The binder covers a surface of a bacterial adenine-specific DNA-methyltransferase where strands and neighbouring helices display hydrophobic side chains among charged ones.

The target sequence is: MKHSFARKLRREQTDVERKLWYALRDRRFQGFKFRRQQPVGTYIVDFVCFDAKLIIELDGGQHGDDAHLVYDGARSERLKADGFRVLRFWNYEVIENFDGVLEGIERVLPQTCKT

The starting design, a 94-residue helical minibinder, is: MKEEARRLLKAILEIGLGKIVKNISKKLGKFMPRGSDEFEEILDKVVDEIEKEMGKKEVEKFIKEYASGKLSKKELKKYLKKMKKIIKKYLKNQ

Structure prediction before any mutation:
Amino acid sequence: MKHSFARKLRREQTDVERKLWYALRDRRFQGFKFRRQQPVGTYIVDFVCFDAKLIIELDGGQHGDDAHLVYDGARSERLKADGFRVLRFWNYEVIENFDGVLEGIERVLPQTCKT
Amino acid sequence: MKEEARRLLKAILEIGLGKIVKNISKKLGKFMPRGSDEFEEILDKVVDEIEKEMGKKEVEKFIKEYASGKLSKKELKKYLKKMKKIIKKYLKNQ
Repeated sequence: MKHSFARKLRREQTDVERKLWYALRDRRFQGFKFRRQQPVGTYIVDFVCFDAKLIIELDGGQHGDDAHLVYDGARSERLKADGFRVLRFWNYEVIENFDGVLEGIERVLPQTCKT
Repeated sequence: MKEEARRLLKAILEIGLGKIVKNISKKLGKFMPRGSDEFEEILDKVVDEIEKEMGKKEVEKFIKEYASGKLSKKELKKYLKKMKKIIKKYLKNQ
């Protein structure tokens, strides 16, 4: 099996994204329609629910490059200016406190999705 | 400080000071993901404290240089270290 550092990082992020997606897909989470890897404006977001104006982003927790800080800051502000709430979870929070992640999402959604 | 600069500073702190932000959640004994109302309230207080301690002009200079992409990696670390010290002092009093 061939490993590269870049492929390993993508697999780890993909695994965490898959875990959350499984809970959100097919209107499983209180009937809301979530989409993954979705264009919103000029950005591709990890998860979005358009009806609730909610974007969810998963972070590996490393920002050591000022170019990343510039792009990440501007990205977050642009999405909020477009009317979205942006929730961010660390990858370890998805792994270690998944129930808390789901509860955090629930608290920012409308009480029920309209049919 | 100007509202636009304030918003960008909040975004920088949310992203760039990750361990300190994580420690805020742990110290308060609450799960407060970034972007939640509870987290935003704490972040607003931290931004106010940074403006108080560093001064409006220095904060706005940092934000302008950051947004223009002209802030060197060394300069960015220097600003983050200064802000980290302020945040740690603030947290001691909470």

All structures and shifts in binding described here are computed predictions, untested by experiment. Substitutions are always in the binder, and each variant is built on and compared with the current lead, initially the starting design.

What happens with R7A, R34K, D37P and E38N together? The variant ranks far worse. The original residues form salt bridges with target E77, D59, R85 and R107, respectively, and only lysine preserves a charge. Lost charge pairing is a plausible cause, but the variant cannot be placed reliably on the target.

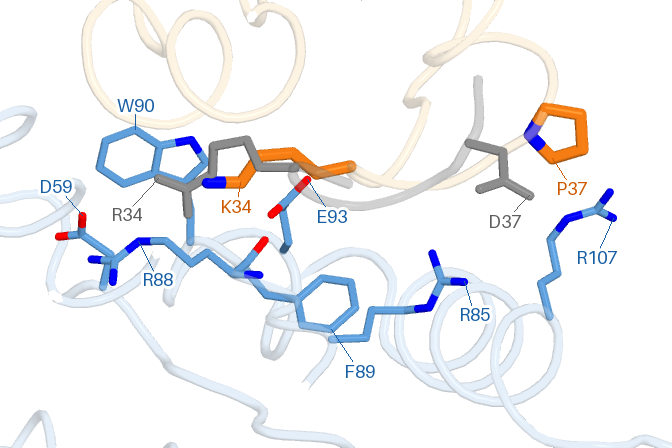
R34K and D37P are shown near target D59, R85 and R88, with old side chains gray, new ones orange and target residues blue. The close-ups each come from a single predicted structure, whose polar contacts are dashed; the description keeps to bonds found in a majority of the models.

How do L8M and R34G fare? Predicted binding is much weaker. L8 in the first helix has no stable target contact, whereas loop residue R34 pairs with target D59, lies against R88 and W90, and hydrogen-bonds to R88 backbone to backbone. Glycine has no side chain to offer, though the new arrangement is uncertain.

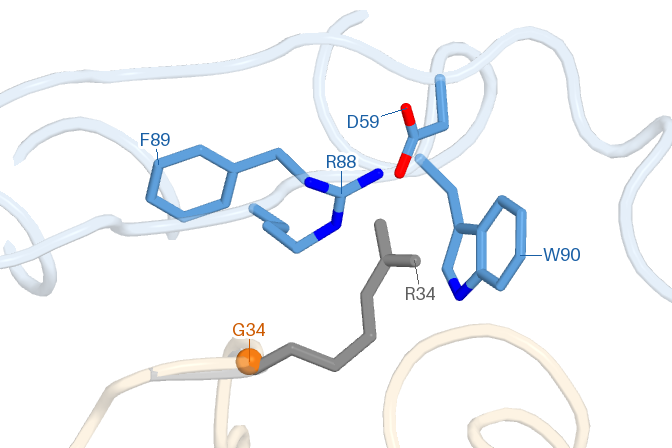
R34G is shown with target D59, R88, F89 and W90.

What about R34W with L71R? The pair is expected to hurt greatly. Loop residue L71 has no lasting contact to lose, while tryptophan at 34 offers bulk without a charge for target D59. No dependable complex emerges to separate their effects.

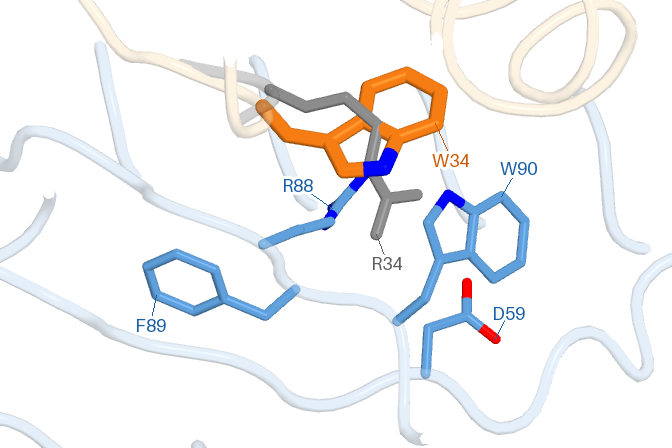
R34W appears beside target D59, R88 and W90.

How do A11L and I15V in the first helix affect the design? It ranks worse. A11 grazes target G73, and I15 rests against target H63, L69 and D72. Leucine might crowd the interface or valine underfill it, but the variant's placement is too doubtful to tell.

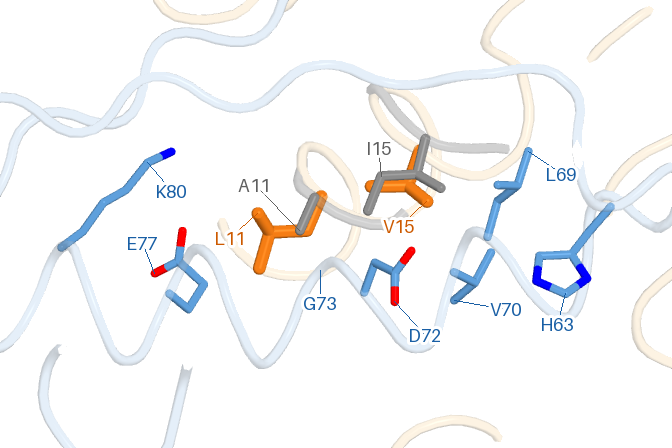
I15V and A11L are shown near target H63, L69, D72 and G73.

What follows from E14D and F31R? They are predicted to be very harmful. E14 in the first helix only brushes target K80 and R88, but loop residue F31 nestles against target F89, E93, G100 and V101. This largely nonpolar patch probably suits a ring better than a charge, although the new contacts are unresolved.

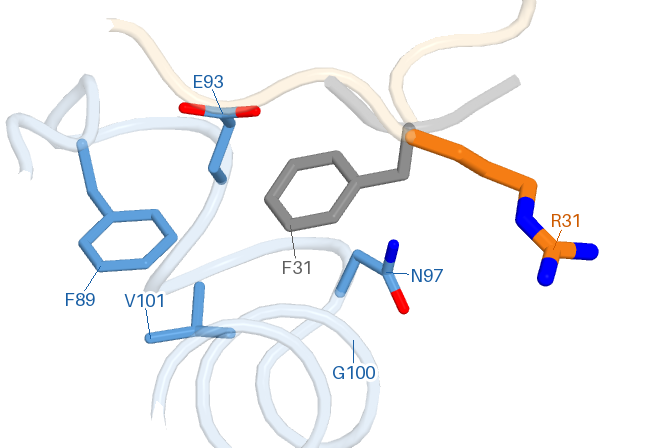
F31R is drawn with target F89, E93, G100 and V101.

Where do I15Q, F31W, Y66S and S72R leave the design? Predicted binding is about unchanged, and the current lead stays. Q15 keeps target L69 and D72, exchanging H63 for R88. W31 retains most of phenylalanine's contacts and adds hydrogen bonds to target G100 and R107. In the fourth helix, S66 loses tyrosine's hydrogen bonds to the backbone of target L69 and V70. Binder I12 now meets target V70, while position 72 stays uninvolved. Gains and losses may cancel.

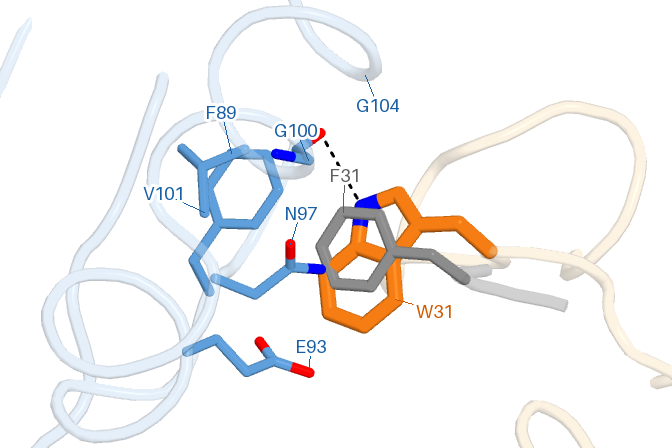
F31W is shown among target F89, E93, G100 and V101.

What is the effect of R7K, G18Y, Y66F and K73E? Predicted binding is weaker. Lysine shortens the partner of target E77, and phenylalanine lacks tyrosine's hydrogen-bonding hydroxyl. G18Y adds bulk near target W90, and K73E puts an acid near target D66. Without a trustworthy structure, none can be singled out.

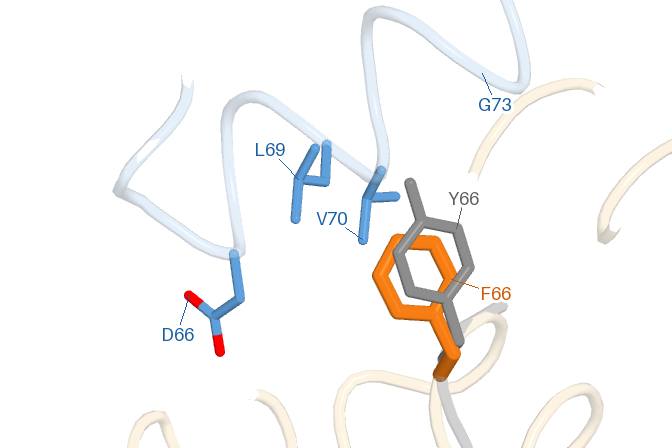
Y66F is shown near target D66, L69 and V70, with the variant laid onto the earlier design's pose.

How does F31L combined with R34E compare? It ranks far worse. Leucine removes the ring beside target F89, and glutamate reverses the charge facing target D59. Repulsion is a reasonable inference, though the binding geometry remains unsettled.

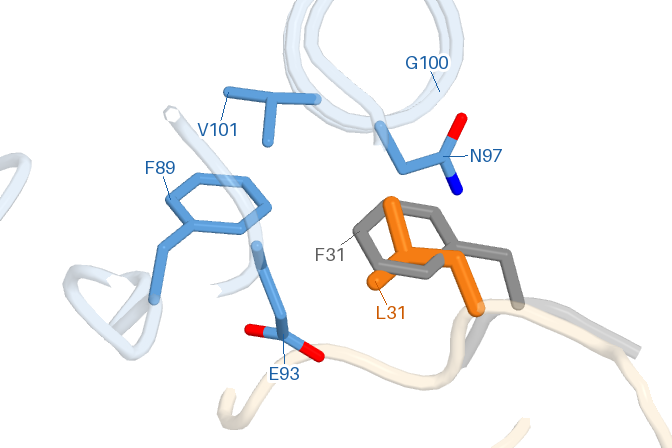
F31L appears with target F89, E93, G100 and V101.

And R34Q with K73Y? These are expected to hurt. Neutral glutamine cannot reproduce the salt bridge to target D59, and tyrosine replaces a fifth-helix lysine that only skims target D66. Where either new side chain settles is unclear.

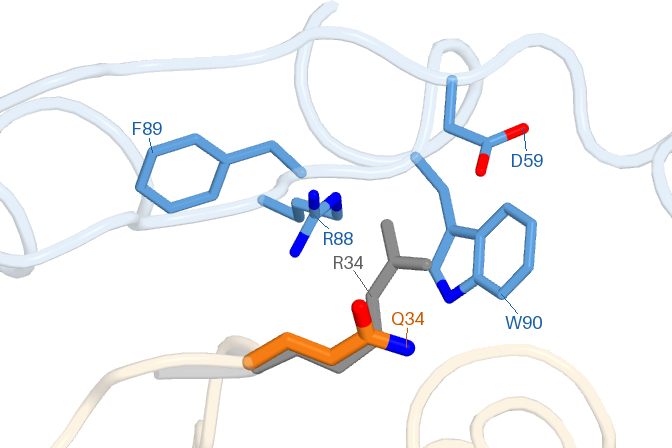
R34Q is drawn beside target D59, R88 and W90.

What comes of R7K, K22M, E38D and K73G? The variant ranks worse. The partners of target E77 and R107 keep their charges but lose reach, K22 in the second helix loses its charge beside target Y92, and glycine may loosen the fifth helix. The modelled complex is too uncertain to decide among these explanations.

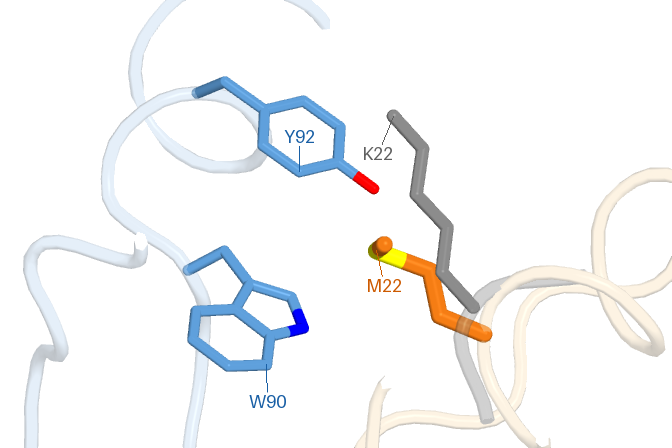
K22M is shown with target W90 and Y92.

How do D37W and E38Y in the third helix perform? They are predicted to be harmful. Both acids form salt bridges, with target R85 and R107 respectively, which aromatic rings cannot do. That loss may explain the result, but no reliable placement supports it.

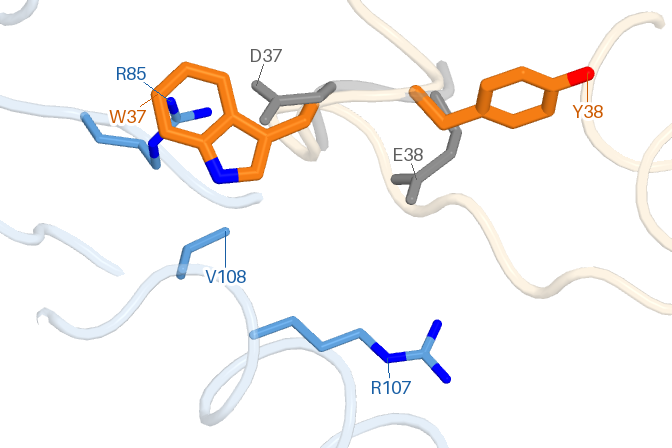
D37W and E38Y appear near target R85, R107 and V108.

What do I12Y, R34P, E40N and Y66P do? Together they are expected to help, and this variant becomes the current lead. Where I12 has no consistent contact, Y12 lies against target L69, V70 and G73. Nearby, binder L8 and A11 replace R7 in packing against target E77, and binder E14 hydrogen-bonds to target S76. P34 gives up target D59 and W90 but keeps the backbone bond to R88. N40 only brushes target R85, and P66 scarcely reaches target V70. Closer packing by the first helix may outweigh the losses.

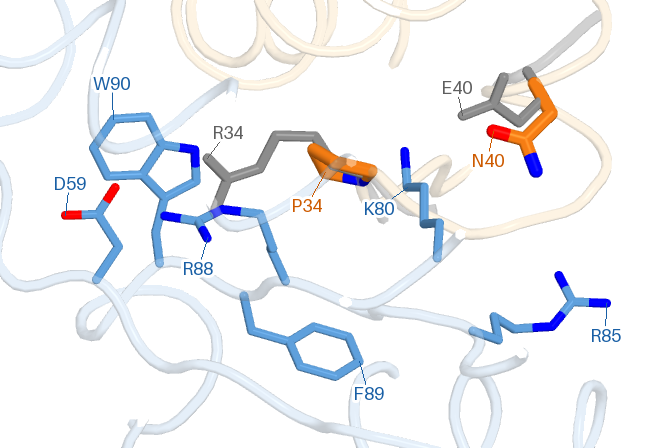
R34P and E40N are shown with target D59, K80, R85 and R88.

What happens when P34R and K73R follow? Predicted binding is stronger, and both pass into the current lead. R34 regains the salt bridge to target D59 and the contact with W90, while R73 makes only glancing contact with target D66 and A67. Binder P66 settles against target V70, and the bond to target S76 disappears. The restored arginine seems the likelier contributor, though it is not tested alone.

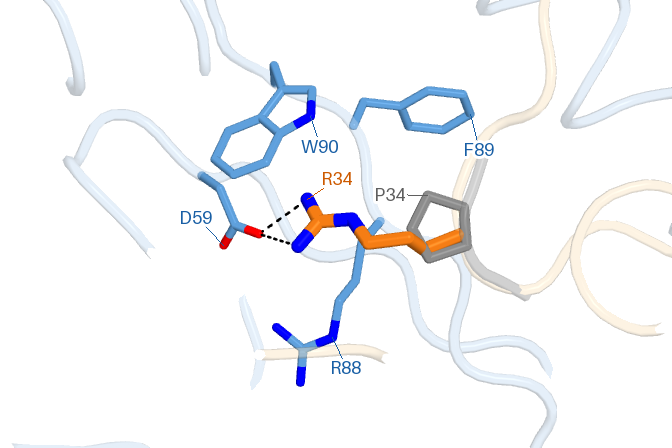
P34R is drawn with target D59, R88 and W90.

How does R34Y with K77N turn out? It ranks far worse. Y34 keeps the backbone bond to target R88 and hydrogen-bonds to S76, but loses D59 and W90. N77 in the fifth helix drops lysine's contact with target D66. Binder Y12, I15 and P66 also lose contacts, suggesting a wider loosening.

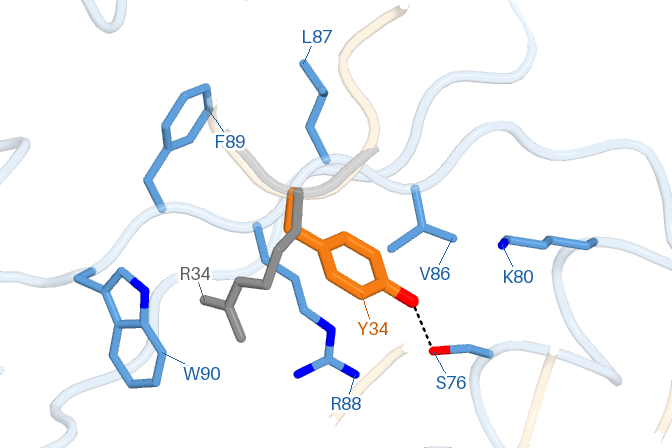
R34Y appears among target S76, R88 and W90.

What results from K64E and P66F in the fourth helix? Predicted binding is much stronger, making this the current lead. Position 64 has no steady target contact before or after. Proline at 66 reaches only target V70, whereas phenylalanine spreads across target D66, L69 and V70, although binder L8, A11 and K77 each shed a contact. Broader packing and the removal of a helix-disrupting proline are plausible reasons, but a contribution from E64 cannot be excluded.

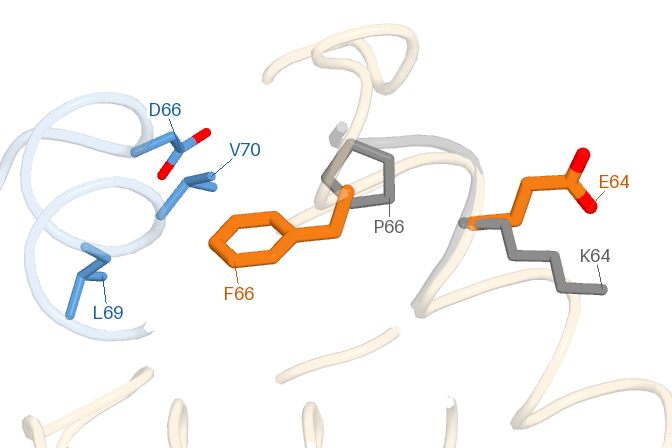
P66F and K64E are shown with target D66, L69 and V70, with the old binder laid onto the new pose.

How do Y12L and I15M fare? They are expected to hurt considerably. L12 touches target L69 in place of V70 and G73, while M15 keeps target D72 and R88 but loses L69. Binder F66 loses target L69 too. Both replacements are hydrophobic, so shape probably matters here as well.

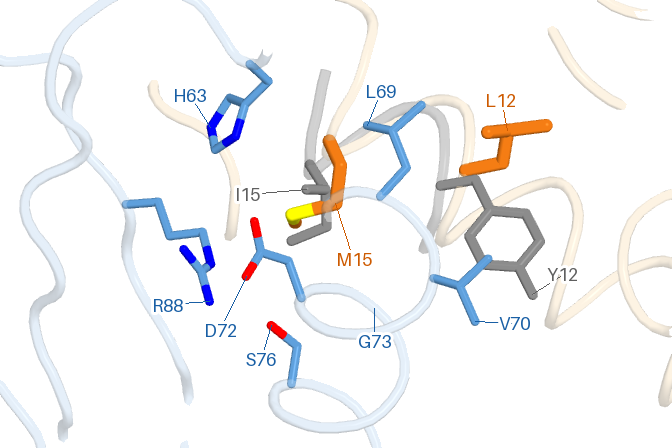
I15M and Y12L are drawn near target L69, V70, D72, G73 and R88.

The best design overall carries I12Y, E40N, K64E, Y66F and K73R. It ranks far better than the start, and its interface is predicted with confidence.

Its sequence is: MKEEARRLLKAYLEIGLGKIVKNISKKLGKFMPRGSDEFNEILDKVVDEIEKEMGKKEVEKFIEEFASGKLSRKELKKYLKKMKKIIKKYLKNQ

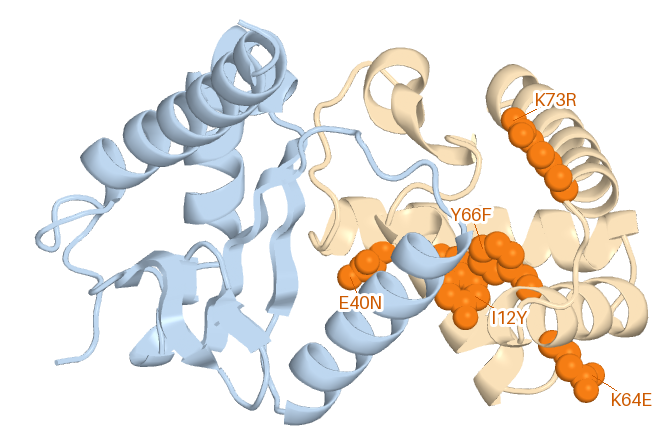
The whole final complex shows the target in pale blue and the binder in pale orange, with side chains that differ from the start as orange spheres.

Against this target, the predictions favor a binder loop with an aromatic residue at 31 and proline at 33 against target F89, plus backbone hydrogen bonds from positions 34 and 35 to target R88 and R85. Arginine is preferred at 34, where it reaches target D59 and W90, although proline is tolerated alongside other changes. Around this loop, binder R7, E14, D37 and E38 supply opposite charges for target E77, K80, R85 and R107.

On the target helix bearing L69 and V70, the predictions favor Y12, I15 and F66 together. Context appears to matter, since F66 also occurs in a lower-ranking variant that lacks Y12. Because every substitution comes in company, the cautions are inferences: avoid a charge at 31, an acid, glycine or aromatic ring at 34, removing the acids at 37 and 38, and treating hydrophobic side chains at 12 and 15 as interchangeable.